# Nanobody design against a bacterial calcineurin-like phosphoesterase domain-containing protein

Target sequence: MTTLAVIGDIHAQYHRLNSVLHRIDKEDVDGVLLVGDLGSADLSFSSLRTPERDARYLDSIERVLQMVRSLGVPLLWVPGNHDLSDLEGEGNIDFGTAKIEELVVAGIGGAGPNRFGFCYEWGEDDIRARPEPQADVLLCHCPPANTALDLAMGTHHAGSEAIMERARRHRGFLVCGHIHEAAGAVIIGDCLALNAGALGHPFGRNQVGFICRKDGIDIAIHEDLEANTTSRWERRHA

Starting nanobody, numbered sequentially like the target: QVQLVETGGGLVQPGGSLRLSCTASGFIFSDYTMTWYRQAPGKQRELVAVIRRIGGPTNYTDSVRGRFTISRDNTKNMVYLQMNSLKPEDTAVYYCNVVGLESWGQGTQVTVSS

Folding the sequences together gives this model.
Amino acid sequence: MTTLAVIGDIHAQYHRLNSVLHRIDKEDVDGVLLVGDLGSADLSFSSLRTPERDARYLDSIERVLQMVRSLGVPLLWVPGNHDLSDLEGEGNIDFGTAKIEELVVAGIGGAGPNRFGFCYEWGEDDIRARPEPQADVLLCHCPPANTALDLAMGTHHAGSEAIMERARRHRGFLVCGHIHEAAGAVIIGDCLALNAGALGHPFGRNQVGFICRKDGIDIAIHEDLEANTTSRWERRHA
Amino acid sequence: QVQLVETGGGLVQPGGSLRLSCTASGFIFSDYTMTWYRQAPGKQRELVAVIRRIGGPTNYTDSVRGRFTISRDNTKNMVYLQMNSLKPEDTAVYYCNVVGLESWGQGTQVTVSS
């Protein structure tokens, strides 16, 4: 049995991150996945960058990563659309894969297809052109399109059709964020997809996801620590 | 009321050793992961070492790996940091901390100087 914690769009919300880490520390997790949008708003739009803003942003990234590493378990992450696309650091698996216990995790950072001037945005064909490695978990910042996971403001879908195409071919988990208010899970064919929700503004809450594979069953869990609620989804893997 | 009391700091020559201790109270010590952080003048507090709750796996920041050893005694509610081969860049105030609890002690000063 392998259990991974999933933390959504942190946006340098250190107080909320600390509360979530407290909750994770009570579990016997095998690792942590960060779905992107880790750092401060100093890097909100690429056209507004200054050396001072970059320095504050990079300090915030280092602080977030140090806080999560304090759990003493493996950490894998991808940058979000508010992060630098070339962000360095151990555990960044954008364009790559890594293993936690028996689970292979593949990473896809950034978001698209809409372009708002954030630092890491792509078109659908950029994602379709990427290699599609065998994996148990897709760690994506951007959610699959046209599900509950990408419904923004209750009014429109802001996810990616290319990520949905990958989800339809995937057997295992997909974990995502990006749409802060869309925490929850859905089943897409053989894929159990979870949006962990956000810690950061807007719609940030003390919330956390877990994914677990046990006895041929894939389990996704979302916990809202402010509402003291737990939601659970299952899918037979084998 | 979580309380953390760090001791064992001091002045030491480069290449020397110190052993830091942290006494913890106000929570079920064995249930929590414990950490050491340090803060050099004019710098942000940084993670140094981690020890998991069951006296299990340890981890270290790269600059201290192989030189520092974190350990714990769950019967005494204590965490330790054995620091060997000390360098001037290890000069800082050292703090222990509990993952997920917002409490800091006064810290203990370590100064590495000739």

None of these binders was made or tested, and all structures and binding effects are predictions.

## 1. Y32T/R52S

Predicted binding after Y32T/R52S was much weaker than for the starting design. In the binder's CDR1, Y32 had rested against target H22. In CDR2, R52 had formed a salt bridge with target D28 and a hydrogen bond to the target's L71 backbone. The mutant could not be placed reliably on the target, perhaps because the small hydroxyl side chains lacked the reach and charge for these contacts. The starting design was kept.

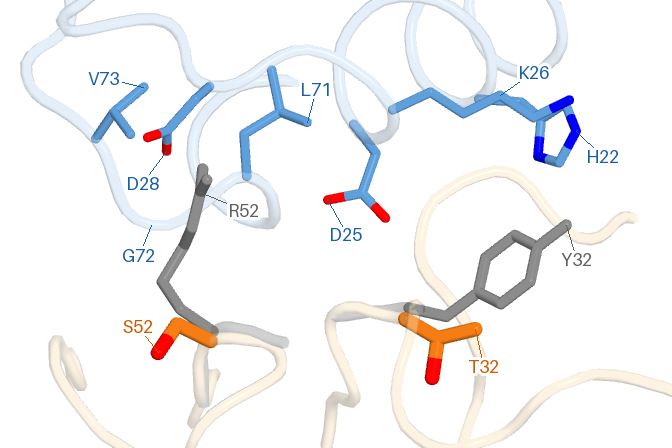
Y32T/R52S laid onto the earlier pose near target H22, D28 and L71, with old side chains gray, new ones orange and target residues blue. In every panel, a dashed line is a polar contact in that particular model; only those that persist from model to model count as bonds in the text.

## 2. Y32N/V99L

On this prediction, Y32N/V99L weakened binding, and the starting design stayed. Asparagine removed the aromatic ring beside target H22, while leucine lengthened a CDR3 side chain that had sat against target D25 and S70. Lost ring contact or crowding could have been responsible, but the mutant's position was too uncertain to tell.

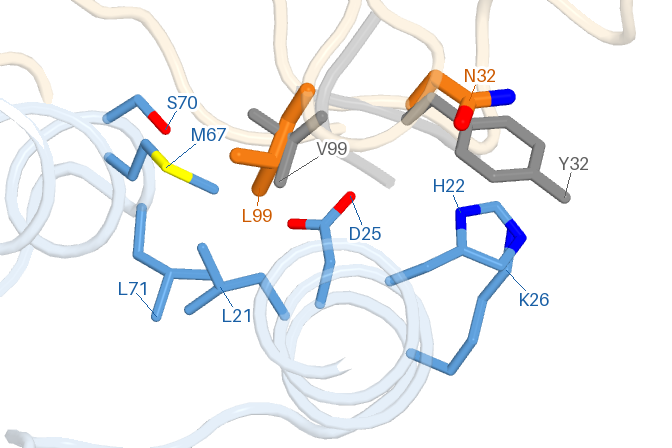
Y32N/V99L with target residues including H22, D25 and S70.

## 3. R53H/L101I

With R53H/L101I, the modelled complex seemed more tightly bound, and this became the best design so far. In CDR2, H53 preserved the arginine's hydrogen bond to the backbone of target D25 and also lay against that residue. In CDR3, L101 had only brushed target N18, and I101 brushed target H22 instead.

Elsewhere, binder I54 gained contact with target D28 and binder N59 with target G72, while binder R52 lost its bond to the L71 backbone. The compact ring may have let CDR2 settle closer, although neither replacement was tried alone.

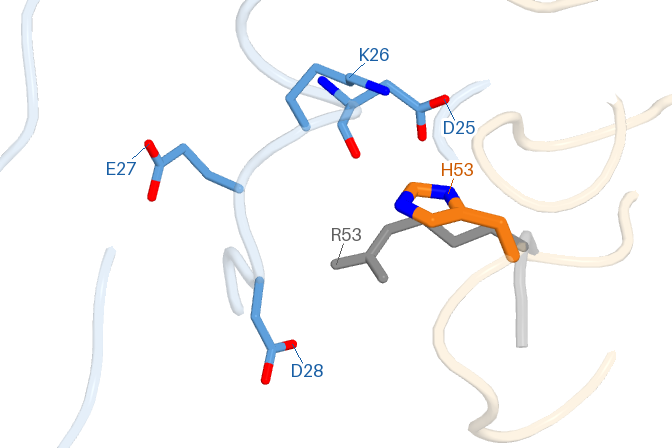
R53H beside target D25, K26, E27 and D28.

## 4. V50Q/I54N

Given V50Q/I54N, predicted binding dropped, and the pair was discarded. Binder V50 had nestled against target S70 and G72, whereas glutamine hydrogen-bonded to the S70 backbone. Binder I54 had touched target D28, but asparagine found no lasting partner.

Binder D31 gained a backbone hydrogen bond to target K26, and binder E102 gained a salt bridge with target R63 and contact with M67. However, the backbone bond from binder T33 to target D25 disappeared, as did the backbone bond and contact between binder L47 and target Q66. The new interactions apparently did not make up for these losses.

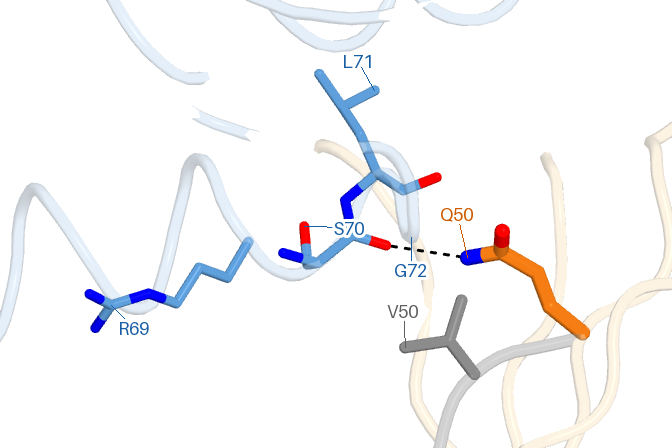
V50Q beside target R69, S70, L71 and G72.

## 5. D31K/E102H

The complex bearing D31K/E102H was predicted to be far looser than with the best design so far, which was retained. In CDR1, D31 had formed a salt bridge with target K26, and in CDR3, E102 had touched and hydrogen-bonded to target N18. No dependable binding arrangement emerged. Lysine facing lysine may have caused repulsion, but the acid at 102 was lost at the same time.

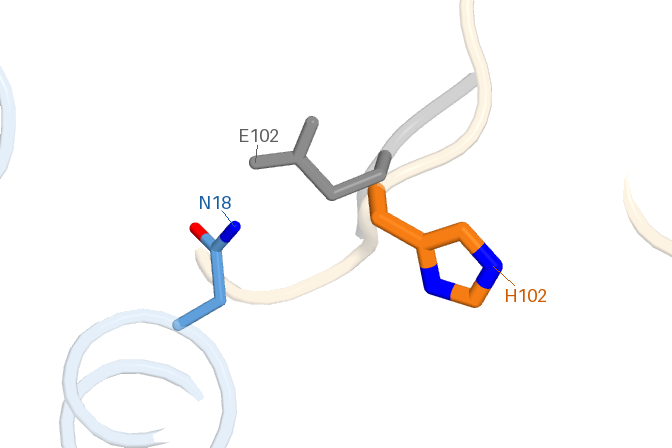
E102H beside target N18.

## 6. Y32M/V50G

Computed binding after Y32M/V50G was much weaker, so neither replacement was kept. In the best design so far, binder Y32 both lay against target H22 and hydrogen-bonded to it, and methionine had no ring or hydroxyl to offer. Glycine removed the side chain that had met target S70 and G72. Either loss might explain why the mutant had no well-defined position.

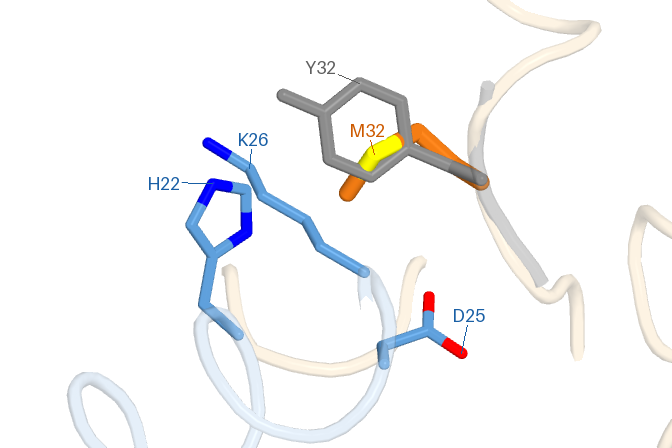
Y32M near target H22, D25 and K26.

## 7. I54M/V99L

On this prediction, I54M/V99L made binding far weaker and was set aside. Binder I54 had rested on target D28, and binder V99 on target D25 and S70. The mutant's placement was uncertain. Both replacements stayed hydrophobic but gave up branching next to the backbone, suggesting that shape mattered. V99L had also been part of mutant 2, though again with a partner that could have been responsible.

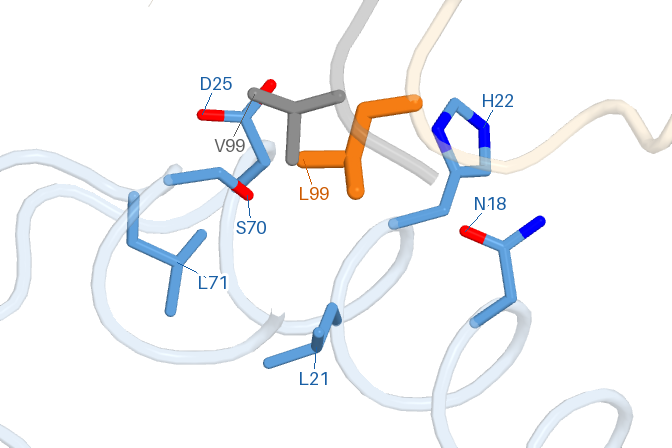
V99L among target residues including L21, D25, S70 and L71.

## 8. T33N/V50E

With T33N/V50E, the modelled complex seemed far more loosely bound, and the best design so far was unchanged. In CDR1, T33 had hydrogen-bonded to target D25 through both backbone and side chain. No reliable pose was found for the mutant. Asparagine may have had the wrong geometry for this pairing, and glutamate would have brought a charge close to the backbone oxygens around target S70 and G72.

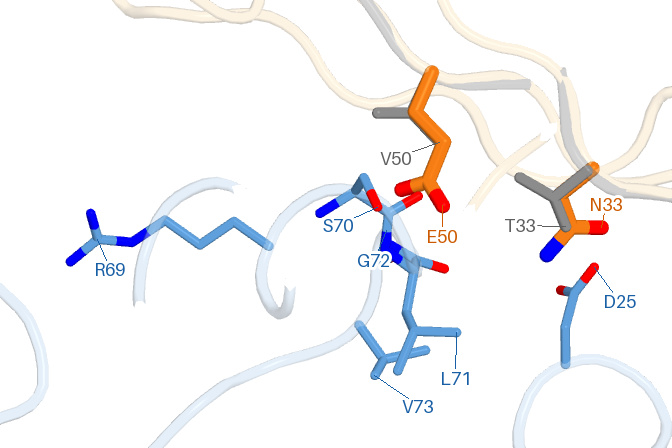
T33N/V50E laid onto the earlier pose near target D25, S70 and G72.

## 9. H53N/E102T

Given H53N/E102T, predicted binding fell sharply, and the mutant was dropped. Asparagine took away the ring that had lain against target D25 and bonded to its backbone. Threonine replaced the glutamate that had bonded to target N18 with a shorter, neutral side chain. The binder's location became unclear, so the two effects could not be separated.

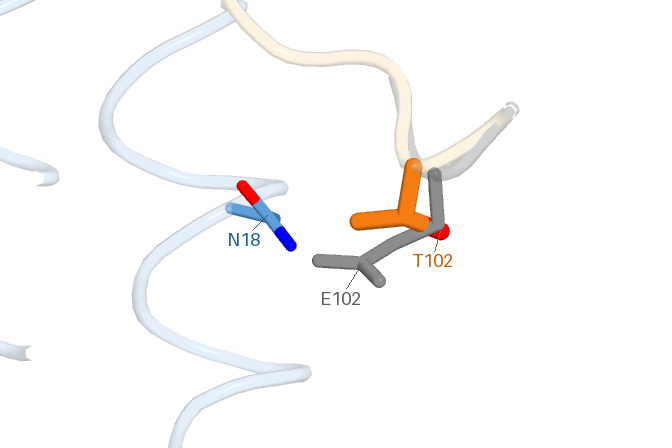
E102T laid onto the earlier pose beside target N18.

## 10. E102D

The complex bearing E102D was predicted to be tighter than with the best design so far, and the replacement was carried forward. Binder E102 had touched and hydrogen-bonded to target N18, whereas the shorter aspartate only grazed it. The contacts did not explain the gain. They did suggest that this hydrogen bond was dispensable, at least with the negative charge preserved.

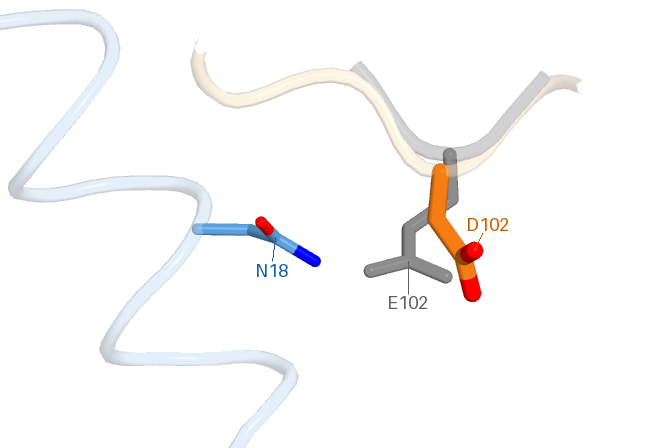
E102D beside target N18.

## 11. T33V/N59R

Predicted binding after T33V/N59R was much weaker, and the E102D design stayed. Valine matched the shape of binder T33 but lacked the hydroxyl that had bonded to target D25. In CDR2, N59 had touched target G72 and bonded to its backbone, where arginine may have been too bulky. The mutant had no trustworthy pose to distinguish these explanations.

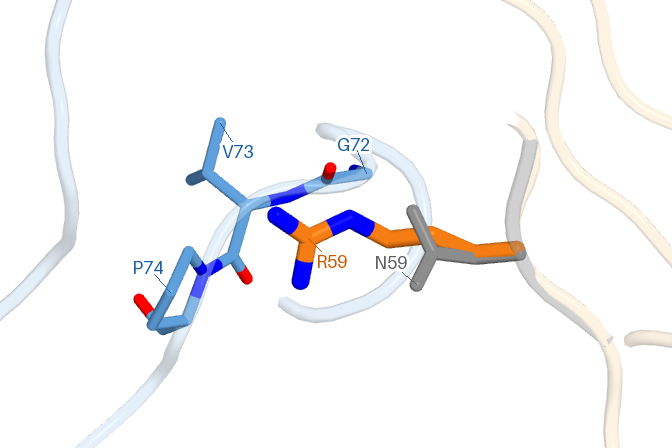
N59R laid onto the earlier pose near target G72, V73 and P74.

## 12. D31E/P57A

On this prediction, D31E/P57A strengthened binding, giving a new best design so far. Binder D31 had formed a salt bridge with target K26 earlier, but in the E102D design it merely skimmed target D25. Glutamate restored the bridge, plausibly through its extra length.

Neither proline nor alanine at CDR2 position 57 made steady contact with the target, though an effect on loop shape remained possible. Binder framework residue Q44 gained a hydrogen bond to target D59, while binder N59 lost its bond and contact with target G72. The gain could not be assigned to either replacement alone.

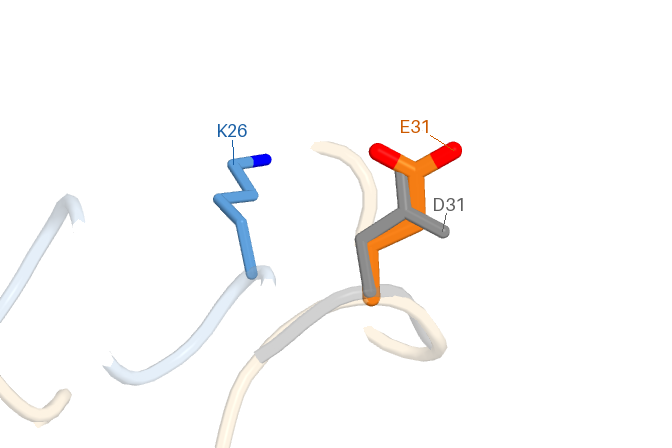
D31E beside target K26.

## 13. G100M/D102Q

With G100M/D102Q, the modelled complex seemed far more loosely bound, and the pair was not adopted. In CDR3, G100 had lightly touched target N18 and H22, and D102 had lightly touched N18. The mutant could not be positioned with confidence. Methionine may have crowded the target helix or strained a loop that relied on glycine, while glutamine removed the charge at 102.

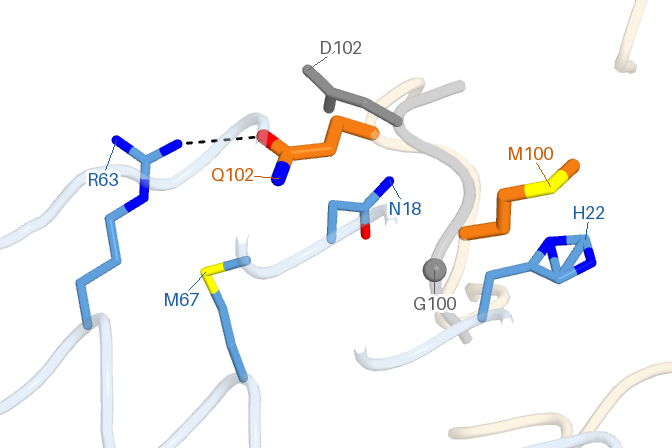
G100M/D102Q near target N18, H22, R63 and M67.

## 14. I54L/D102G

Given I54L/D102G, predicted binding dropped steeply, leaving the best design so far in place. Leucine still rested against target D28, as isoleucine had, and glycine still grazed target N18, as aspartate had. These similar contacts did not account for the decline. Altered branching at 54, or lost charge and added flexibility at 102, were possible causes.

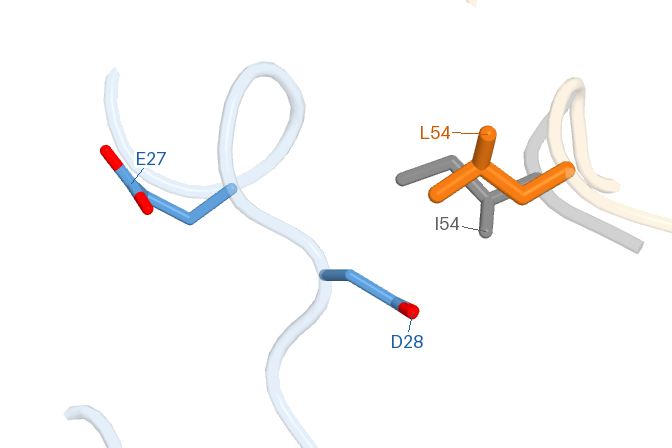
I54L beside target E27 and D28.

## 15. H53R/G100Y

The complex bearing H53R/G100Y was predicted to be far looser than with the best design so far and was not kept. Binder H53 had bonded to the backbone of target D25, and binder G100 had just reached target N18 and H22. No clear pose emerged. Arginine had made the same bond in the starting design, so the bulky tyrosine was the likelier disruption, although it was not tried alone.

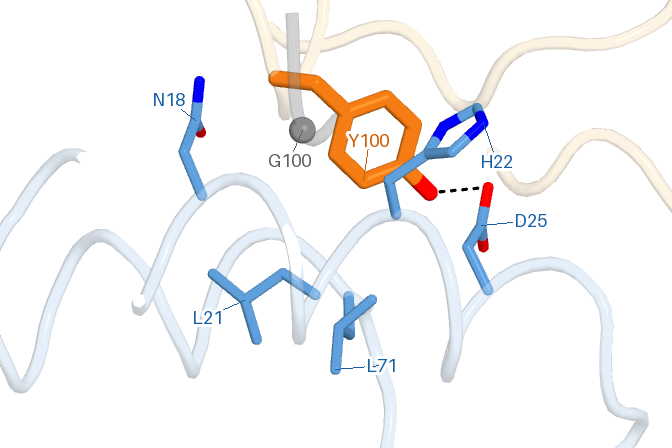
G100Y near target residues including N18, L21 and H22.

## 16. D102T

Computed binding after D102T was weaker, and aspartate was retained. Threonine sat more fully against target N18 than aspartate had, so closer contact there was not enough. Every neutral residue tried at binder position 102 came with weaker predicted binding, and this single replacement gave the clearest hint that the acid mattered.

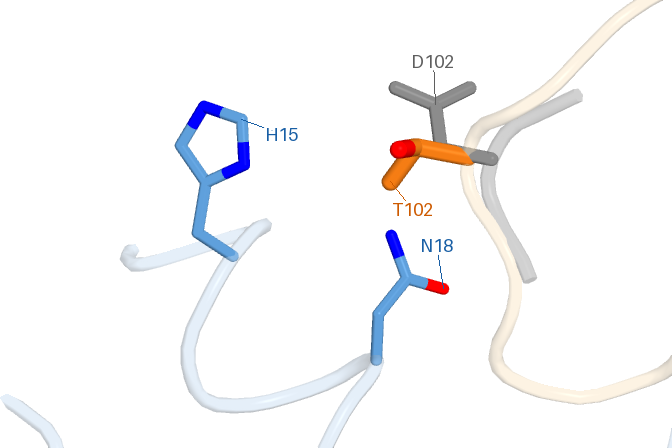
D102T near target H15 and N18.

## The final design and what the target favored

Mutant 12 was the best overall, carrying D31E/R53H/P57A/L101I/E102D. It was predicted to bind far better than the starting design, with moderate confidence in its interface.

Final sequence: QVQLVETGGGLVQPGGSLRLSCTASGFIFSEYTMTWYRQAPGKQRELVAVIRHIGGATNYTDSVRGRFTISRDNTKNMVYLQMNSLKPEDTAVYYCNVVGIDSWGQGTQVTVSS

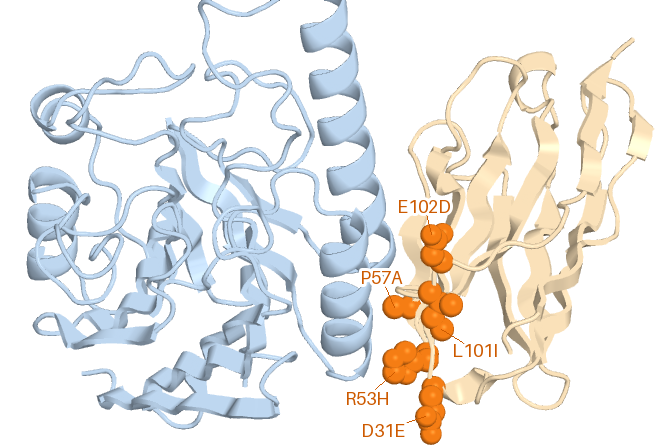
The final complex, with the target pale blue, the binder pale orange and side chains that differ from the start as orange spheres.

Along the target helix bearing H22, D25 and K26, the predictions favored an acid at binder position 31 long enough to reach K26, and tyrosine at 32 against H22 and K26. They also favored threonine at 33 to hydrogen-bond with D25, and histidine at 53 to bond with its backbone.

Compact, branched side chains suited the neighboring surface. Binder V99 met target L21, D25, S70 and L71, binder V50 met S70 and G72, and binder I54 met D28. Binder T35 lay against target S70, and binder R52 against G72 and V73. The framework also contributed, with Q44 bonding to target D59, the backbones of R45 and L47 bonding to target Q66, and L47 resting on target R69 and S70.

At the edge near target N18, the predictions favored glycine at binder position 100 and aspartate at 102. They disfavored a positive charge at 31, loss of the ring at 32, replacement of T33, reshaping of 50, 54 or 99, bulk at 59 or 100, and neutral residues at 102. Only the preference at 102 rested on single replacements, and the rest were inferred from pairs.